The target is a Dabb family protein from Rhodobacterales: MIKHVVLLDLPKNYDEEELFNIMLGIEDLIQTIPGFTKFEHGPNRDFEGMSKAHAYGFICHFADEDTSRQYIVDPGHKAMGQRLVEMCNGGVKGITVIDLDLVAQKSV

The starting binder is a nanobody, numbered sequentially along its chain: EVQLLESGGGEVQPGGSLRLSCAASGFTISKYRVHWYRQAPGKQREWVSTISILGLTGYASSVKGRFTISRDNAKNTLYLQMSSLRAEDTAVYYCAKSDGGRPTVNNGKYWGQGTLVTVKP

Predicted starting complex, target first:
Amino acid sequence: MIKHVVLLDLPKNYDEEELFNIMLGIEDLIQTIPGFTKFEHGPNRDFEGMSKAHAYGFICHFADEDTSRQYIVDPGHKAMGQRLVEMCNGGVKGITVIDLDLVAQKSV
Amino acid sequence: EVQLLESGGGEVQPGGSLRLSCAASGFTISKYRVHWYRQAPGKQREWVSTISILGLTGYASSVKGRFTISRDNAKNTLYLQMSSLRAEDTAVYYCAKSDGGRPTVNNGKYWGQGTLVTVKP
């Protein structure tokens, strides 16, 4: 299972409606990419004070690596990604992408 | 014919609560993105909240934690539960639908007539 985690460096007065429209555009891909099972997003609460540059983030839940690869080349993802680049401080430098390869954890 | 009808507006004191409703007719509310916007006197209309076809919700930072968008697909109705109301929340509240992106501002069939919320100072 892959968690595709994206953190965004946004200007202080960013267009909140545009950001959510981008989130909706990414969520729409659940309907067209098999294995894209869940989408979550929200502001960074930064409780430990270690991530003040990353005001917002989202998580795509992918069943496997093949789903992740399909997402990467998807035109809808590329279109939403370009809109994120246009919003972020420093463009692409304001976008941090983390792909976590998660395994089920059980008591042994 | 597509119609959206808001109700539930009124006067409240600061800290009070209201629940706005938007009854949809002529379309199935769960097949569209549906939104709340508001317009204070002398100000531009501003986005408040959206719920997607799949149930993803989003909120303007000015209302997050105080307002909750929801829908009842059986009643074909969109809701906005407002709590901890402030003077700044005084506005006419509109519901709207869209296929994608922002609702088209020049199409009255995509917008309700509005309901006034007044938070007394």
């Amino acid at each position: 299972m892959i968690k595709h985690v994206v953190l965004l460096d946004l200007p202080k007065n960013y267009d909140e409606e545009e950001l959510f429209n981008i989130m909706l555009g990414i969520e729409d891909l659940i309907q067209t990419i098999p294995g894209f099972t869940k989408f979550e997003h929200g502001p960074n609460r930064d409780f430990e004070g270690m991530s003040k540059a990353h005001a917002y983030g989202f998580i795509c839940h992918f069943a496997d690596e093949d789903t992740s690869r399909q997402y990467i080349v998807d035109p809808g993802h590329k279109a939403m990604g370009q809109r994120l680049v246009e919003m972020c401080n420093g463009g692409v430098k304001g976008i941090t992408v983390i792909d976590l390869d998660l395994v089920a954890q059980k008591s042994v | 014919e597509v119609q959206l009808l808001e109700s539930g507006g009124g006067e409240v004191q600061p800290g009070g609560s209201l629940r706005l409703s938007c009854a949809a007719s002529g379309f199935t509310i769960s097949k569209y993105r549906v939104h709340w916007y508001r317009q204070a006197p002398g100000k531009q209309r501003e986005w408040v909240s959206t719920i997607s076809i799949l149930g993803l919700t989003g909120y303007a930072s000015s209302v997050k934690g105080r307002f909750t968008i929801s829908r009842d697909n059986a009643k074909n109705t969109l809701y906005l539960q407002m709590s901890s109301l402030r003077a700044e929340d005084t506005a006419v509240y509109y519901c709207a639908k869209s296929d994608g992106g922002r609702p088209t501002v020049n199409n009255g069939k995509y917008w309700g007539q509005g309901t006034l919320v007044t938070v007394k100072p």

All structures and binding effects described here are computed predictions rather than laboratory measurements.

## Design 1: S52N+R102H

The predicted effect of S52N+R102H on affinity is strongly detrimental. In the starting nanobody, S52 in CDR2 rests against target L24 and hydrogen-bonds to target E27, while R102 in CDR3 forms salt bridges with target D15 and E17. The variant has no reliable pose, and the two effects cannot be separated. The starting sequence remains the incumbent, the best so far, on which each design is built until one beats it.

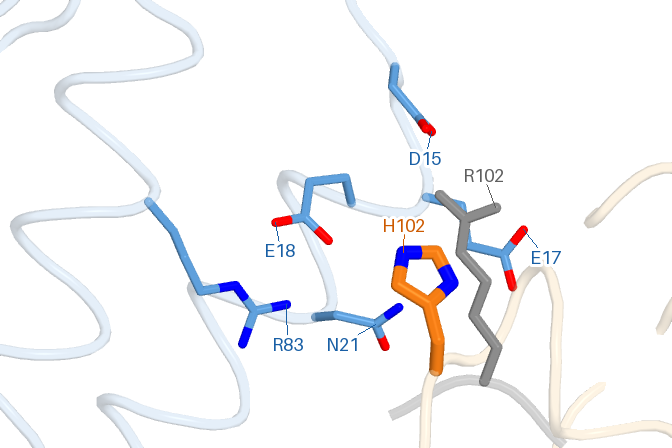
R102H laid onto the incumbent's pose near target D15 and E17, with the old side chain gray, the new one orange and target residues blue. Throughout, dashed lines are the polar contacts of just the one model drawn; the text goes by what most predictions agree on, which may be fewer bonds.

## Design 2: S52G+G58Y

What S52G+G58Y does to predicted binding is reduce it sharply. Binder G58, in CDR2, only grazes target F20. Tyrosine adds a large ring there while position 52 loses its hydroxyl, and no dependable pose emerges to show which matters.

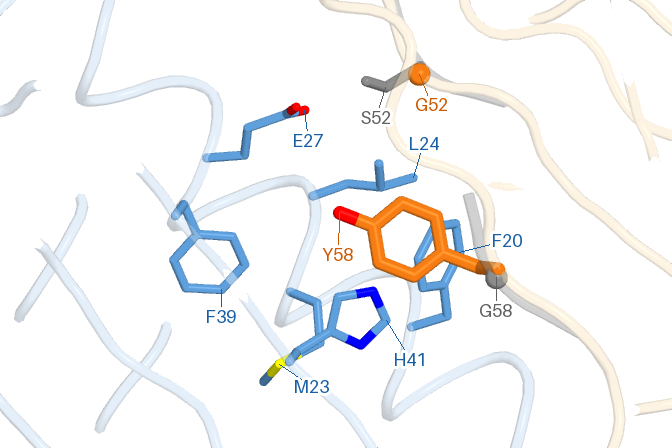
S52G+G58Y on the incumbent's pose, with target F20, L24 and E27.

## Design 3: R33M

The R33M variant's modelled affinity is far lower than the incumbent's. R33, in CDR1, lies against target L24 and forms a salt bridge with target D28. Methionine keeps a long side chain but drops the charge, suggesting that the salt bridge matters, though the new contacts are uncertain.

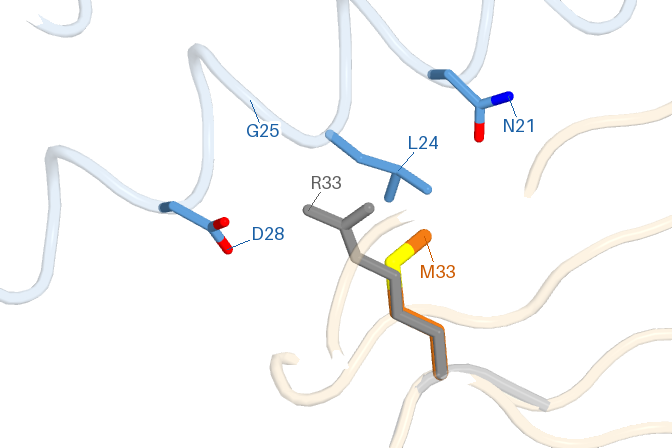
R33M on the incumbent's pose, beside target L24 and D28.

## Design 4: L54Q+R102N

For the complex, L54Q+R102N is predicted to be a strongly affinity-reducing change. It makes the CDR2 leucine beside target E27 polar and removes the charge facing target D15 and E17. The variant cannot be placed reliably, and neither substitution can be singled out.

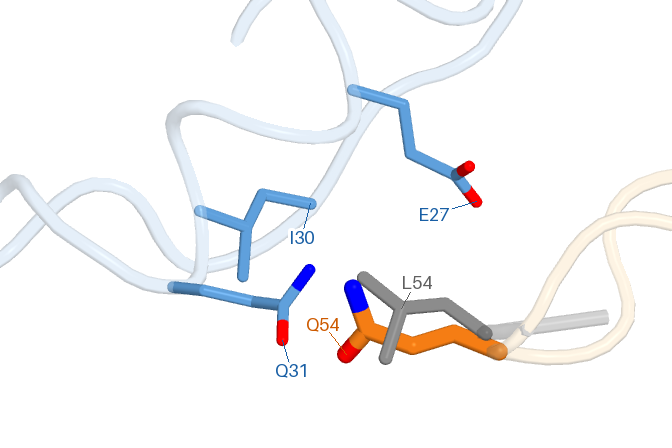
L54Q on the incumbent's pose, near target E27, I30 and Q31.

## Design 5: L54V

If the binder takes on L54V, its engagement with the target is expected to be preserved. The shorter valine loses steady contact with the target, the pose shifts, and binder L56 parts from target H41. Those contacts appear dispensable, but without a gain the incumbent stays.

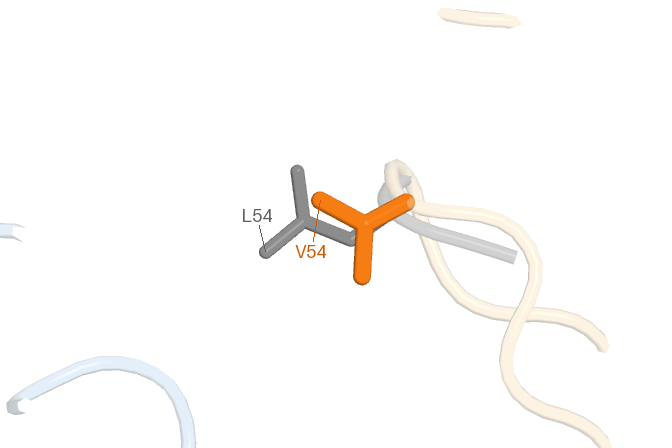
L54V with the old binder laid onto the new pose and no target residue close enough to draw.

## Design 6: G58D

The computed effect of G58D on affinity is severely detrimental. Aspartate puts a charged side chain where the binder had none, beside the hydrophobic ring of target F20. Crowding or burial of charge could explain why no convincing pose results.

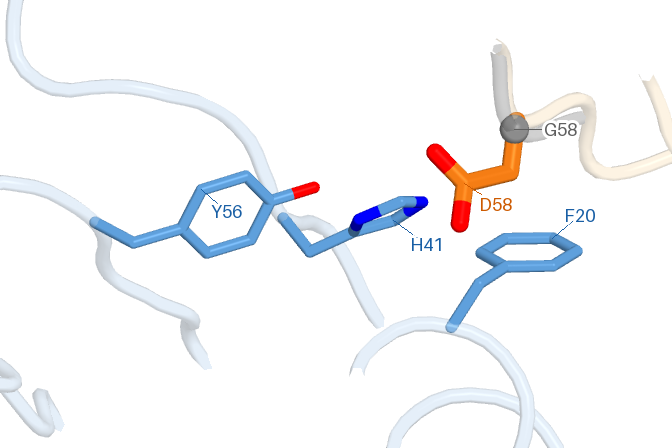
G58D on the incumbent's pose, with target F20, H41 and Y56.

## Design 7: R33K+R102Q

What R33K+R102Q does to predicted binding is essentially nothing, so it is not carried forward. Binder K33 keeps both the contact with target L24 and the salt bridge to target D28. Binder Q102 gives up the bridges to target D15 and E17 and merely brushes target M80 and R83. At least in this pairing, position 102 seems not to need a charge.

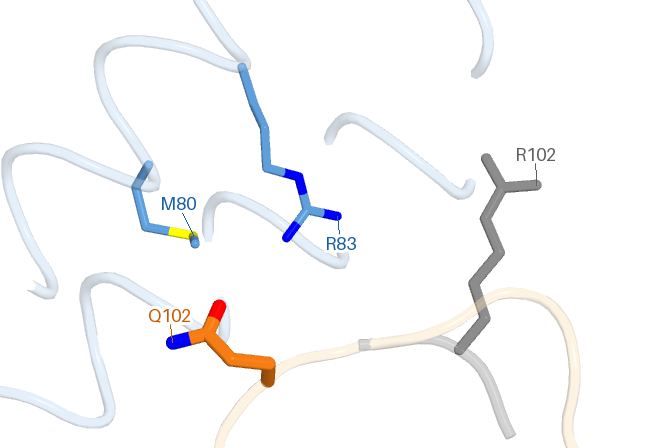
R102Q near target M80 and R83, with the old binder laid onto the new pose.

## Design 8: R33T+G58S

The R33T+G58S variant's predicted affinity is much lower than the incumbent's. Threonine cannot form the salt bridge to target D28, and serine adds a polar group near target F20. Either could be responsible, and the pose is too uncertain to say more.

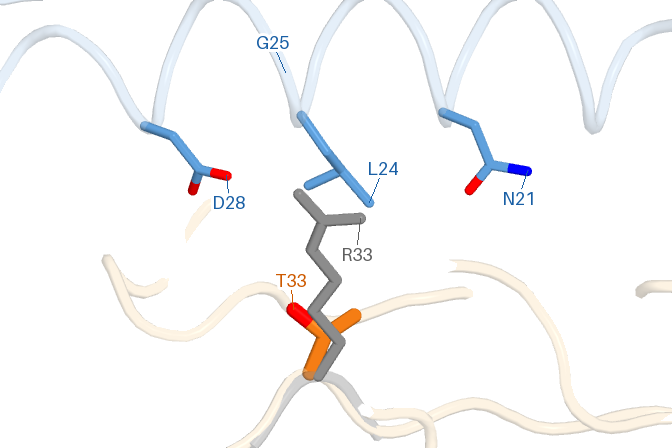
R33T on the incumbent's pose, beside target L24 and D28.

## Design 9: R33N+T50D

In the modelled complex, R33N+T50D is a strongly affinity-reducing change. Asparagine removes the charge that pairs with target D28, while aspartate replaces a CDR2 threonine resting against target F20. Both look chemically unfavorable, but no trustworthy pose shows their effects.

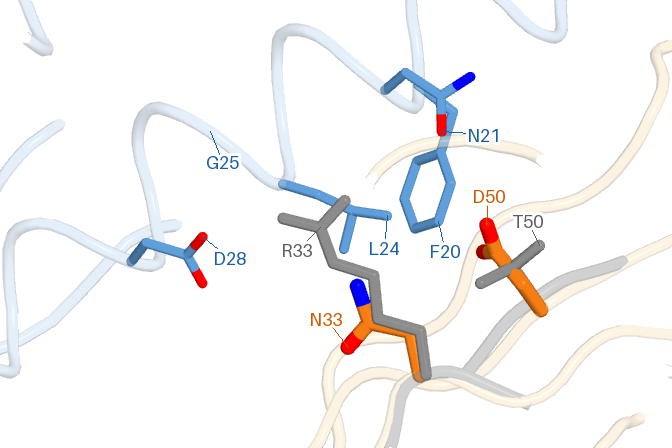
R33N+T50D on the incumbent's pose, with target F20, L24 and D28.

## Design 10: R102H

If the binder takes on R102H alone, its engagement is predicted to be badly impaired. Histidine is shorter than arginine and mostly neutral, a poor replacement opposite target D15 and E17, and no reliable pose is found. Yet glutamine lost the same salt bridges without apparent cost in design 7, so the contacts do not fully explain this result.

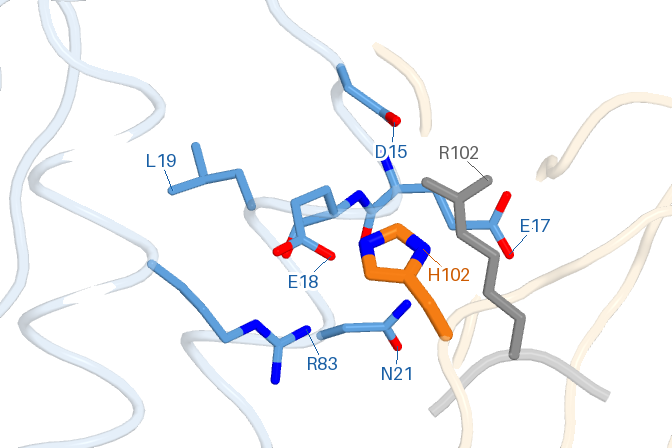
R102H on the incumbent's pose, near target D15, E17 and E18.

## Design 11: R33W

The expected effect of R33W on affinity is detrimental, though less so than that of R33M. Tryptophan also lacks a charge for target D28. Its ring might recover some contact with target L24, but the pose is too doubtful to confirm that.

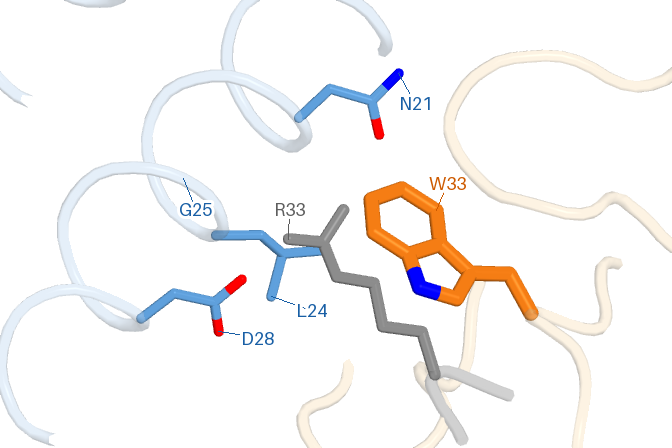
R33W with target N21, L24, G25 and D28.

## Design 12: L56G+R102N

What L56G+R102N does to computed binding is weaken it greatly. L56, in CDR2, touches target F20, L24, E27 and H41, and glycine removes that whole side chain. This is plausibly costly, but the pose is unresolved and R102N, also present in design 4, may contribute.

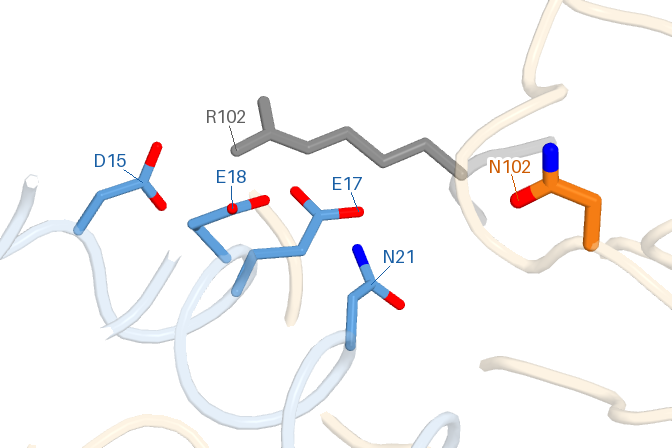
R102N on the incumbent's pose, near target D15 and E17.

## Design 13: G58K

The G58K variant's modelled affinity is far below the incumbent's. Like aspartate, lysine beside target F20 leaves no credible pose. Since opposite charges fare alike, the likely problem is a lack of room or an intolerance of any charge.

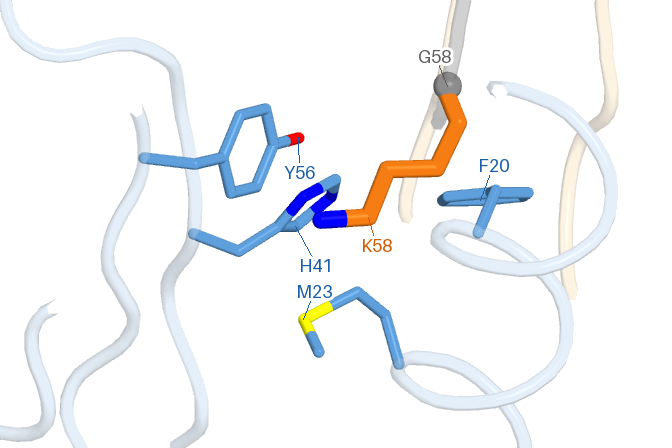
G58K on the incumbent's pose, with target F20, M23, H41 and Y56.

## Design 14: R102K

For the complex, R102K is predicted to be an affinity-neutral change. Lysine still lies against target E17 but forms neither salt bridge, and binder L56 gains a contact with target M23. The bridges again look dispensable, and the incumbent is retained.

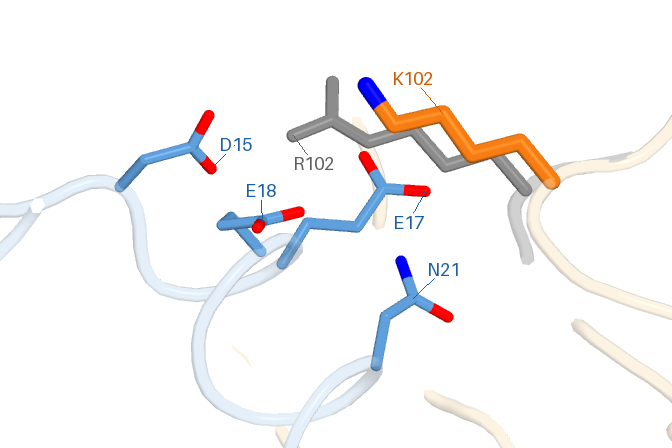
R102K with target D15, E17, E18 and N21.

## Design 15: G58M+R102Y

If the binder takes on G58M+R102Y, its engagement is expected to be severely impaired. Methionine adds bulk beside target F20, and tyrosine sets a ring opposite target D15 and E17. The variant has no well-defined placement, and either substitution could be the cause.

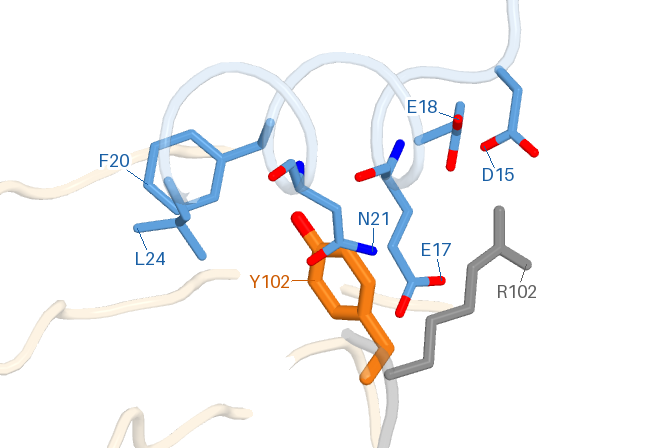
R102Y on the incumbent's pose, near target D15, E17 and N21.

## Design 16: L54F

No effect on affinity is expected from L54F. Phenylalanine keeps the contact with target E27 and also reaches target Q31. Taken with L54V, this suggests that the amount of hydrophobic contact here matters little. The incumbent stands.

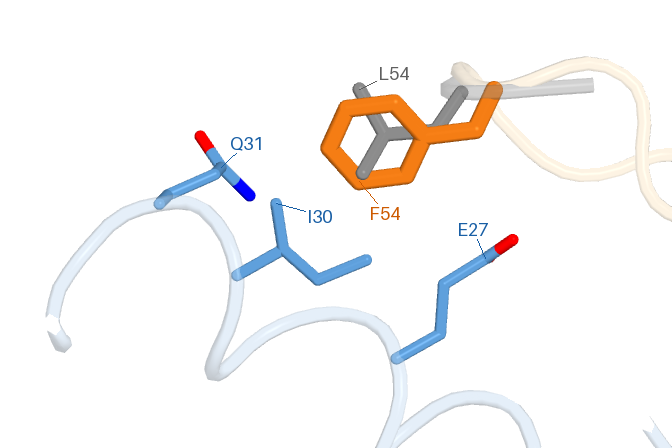
L54F with target E27, I30 and Q31.

## Design 17: S52G+L54S

What S52G+L54S does to predicted binding is improve it, and this design becomes the incumbent. Binder G52 only skims target L24 and loses the hydrogen bond to target E27, but binder S54 now supplies one. Binder R33 also gains a hydrogen bond to target N21. The smaller side chains may let CDR2 settle more comfortably, although neither substitution can be credited alone.

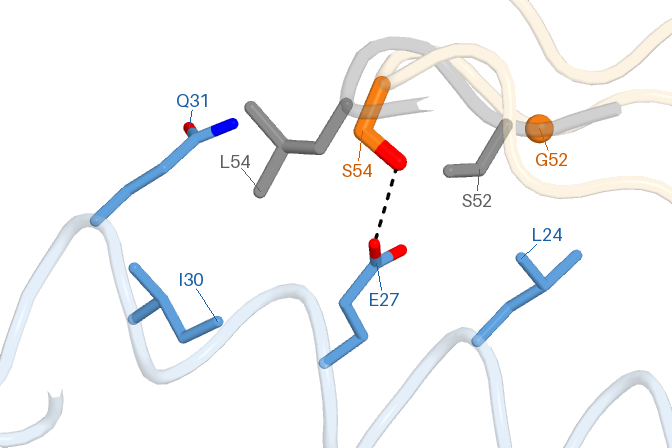
S52G+L54S with target L24, E27, I30 and Q31.

## Design 18: T50Y

The T50Y variant's computed affinity is far lower than the new incumbent's. Binder T50 already sits against target F20, so a much larger ring probably has no room there. No reliable pose is found, and threonine stays.

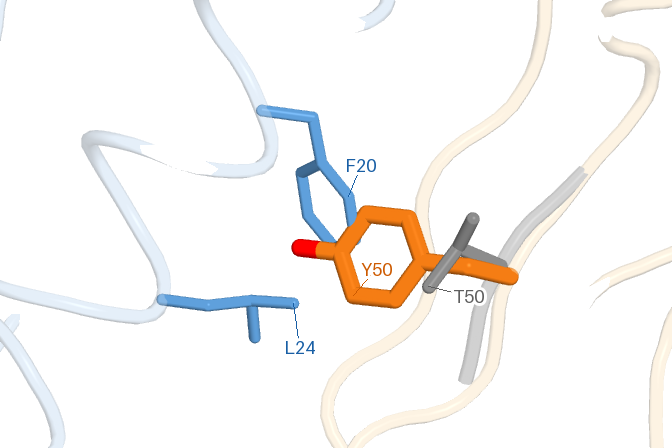
T50Y on the incumbent's pose, beside target F20 and L24.

## Design 19: L56T

For the complex, L56T is predicted to be a strongly affinity-enhancing change, and it is carried forward. Threonine keeps the contacts with target F20, L24 and E27, loses target H41, and adds a hydrogen bond to E27, while binder S54 gives up its own. With both a methyl and a hydroxyl, threonine seems to suit this border between hydrophobic and acidic surface.

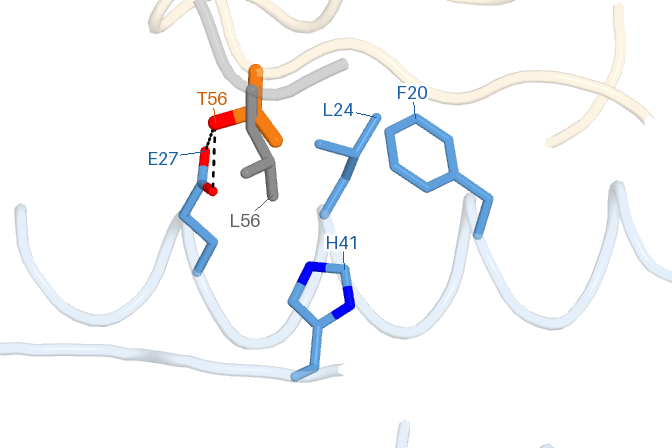
L56T with target F20, L24, E27 and H41.

## The best design and what the target wants

The best design overall is S52G+L54S+L56T: EVQLLESGGGEVQPGGSLRLSCAASGFTISKYRVHWYRQAPGKQREWVSTIGISGTTGYASSVKGRFTISRDNAKNTLYLQMSSLRAEDTAVYYCAKSDGGRPTVNNGKYWGQGTLVTVKP

Its predicted binding is far better than the starting nanobody's, and its interface is modelled with moderate confidence.

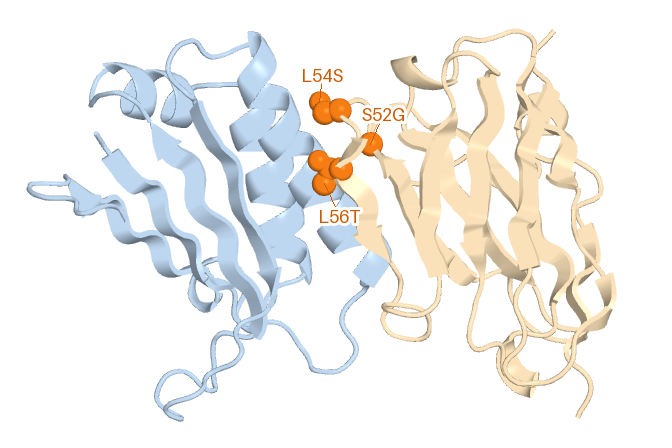
The final complex, with the target pale blue, the binder pale orange and the side chains changed by S52G+L54S+L56T as orange spheres.

The predictions favor a binder that covers the target's helical F20 and L24 and offers polar partners to the surrounding acids. Binder position 33 wants a long, positive side chain, arginine or probably lysine, that lies along target L24 and reaches target D28. Every design with an uncharged residue there fares worse.

In CDR2 the predictions favor small residues: threonine at 50, glycine at 58, glycine at 52 together with serine at 54, and especially threonine at 56. A hydroxyl bonds to target E27 in every incumbent, from binder position 52, then 54, then 56. Bulk or charge at binder positions 50 and 58, next to target F20, is best avoided.

Binder R102 pairs with target D15 and E17, but lysine is tolerated, as is glutamine alongside R33K. Histidine is disfavored, and asparagine and tyrosine appear only in unsuccessful pairs. The remaining contacts are untested by substitution. Framework Y37 and S61 hydrogen-bond to target E17 and E16 respectively, framework W47 covers target E16, E17 and F20, and the backbone of binder G100 bonds to target R83, so the modelled interface argues for keeping them.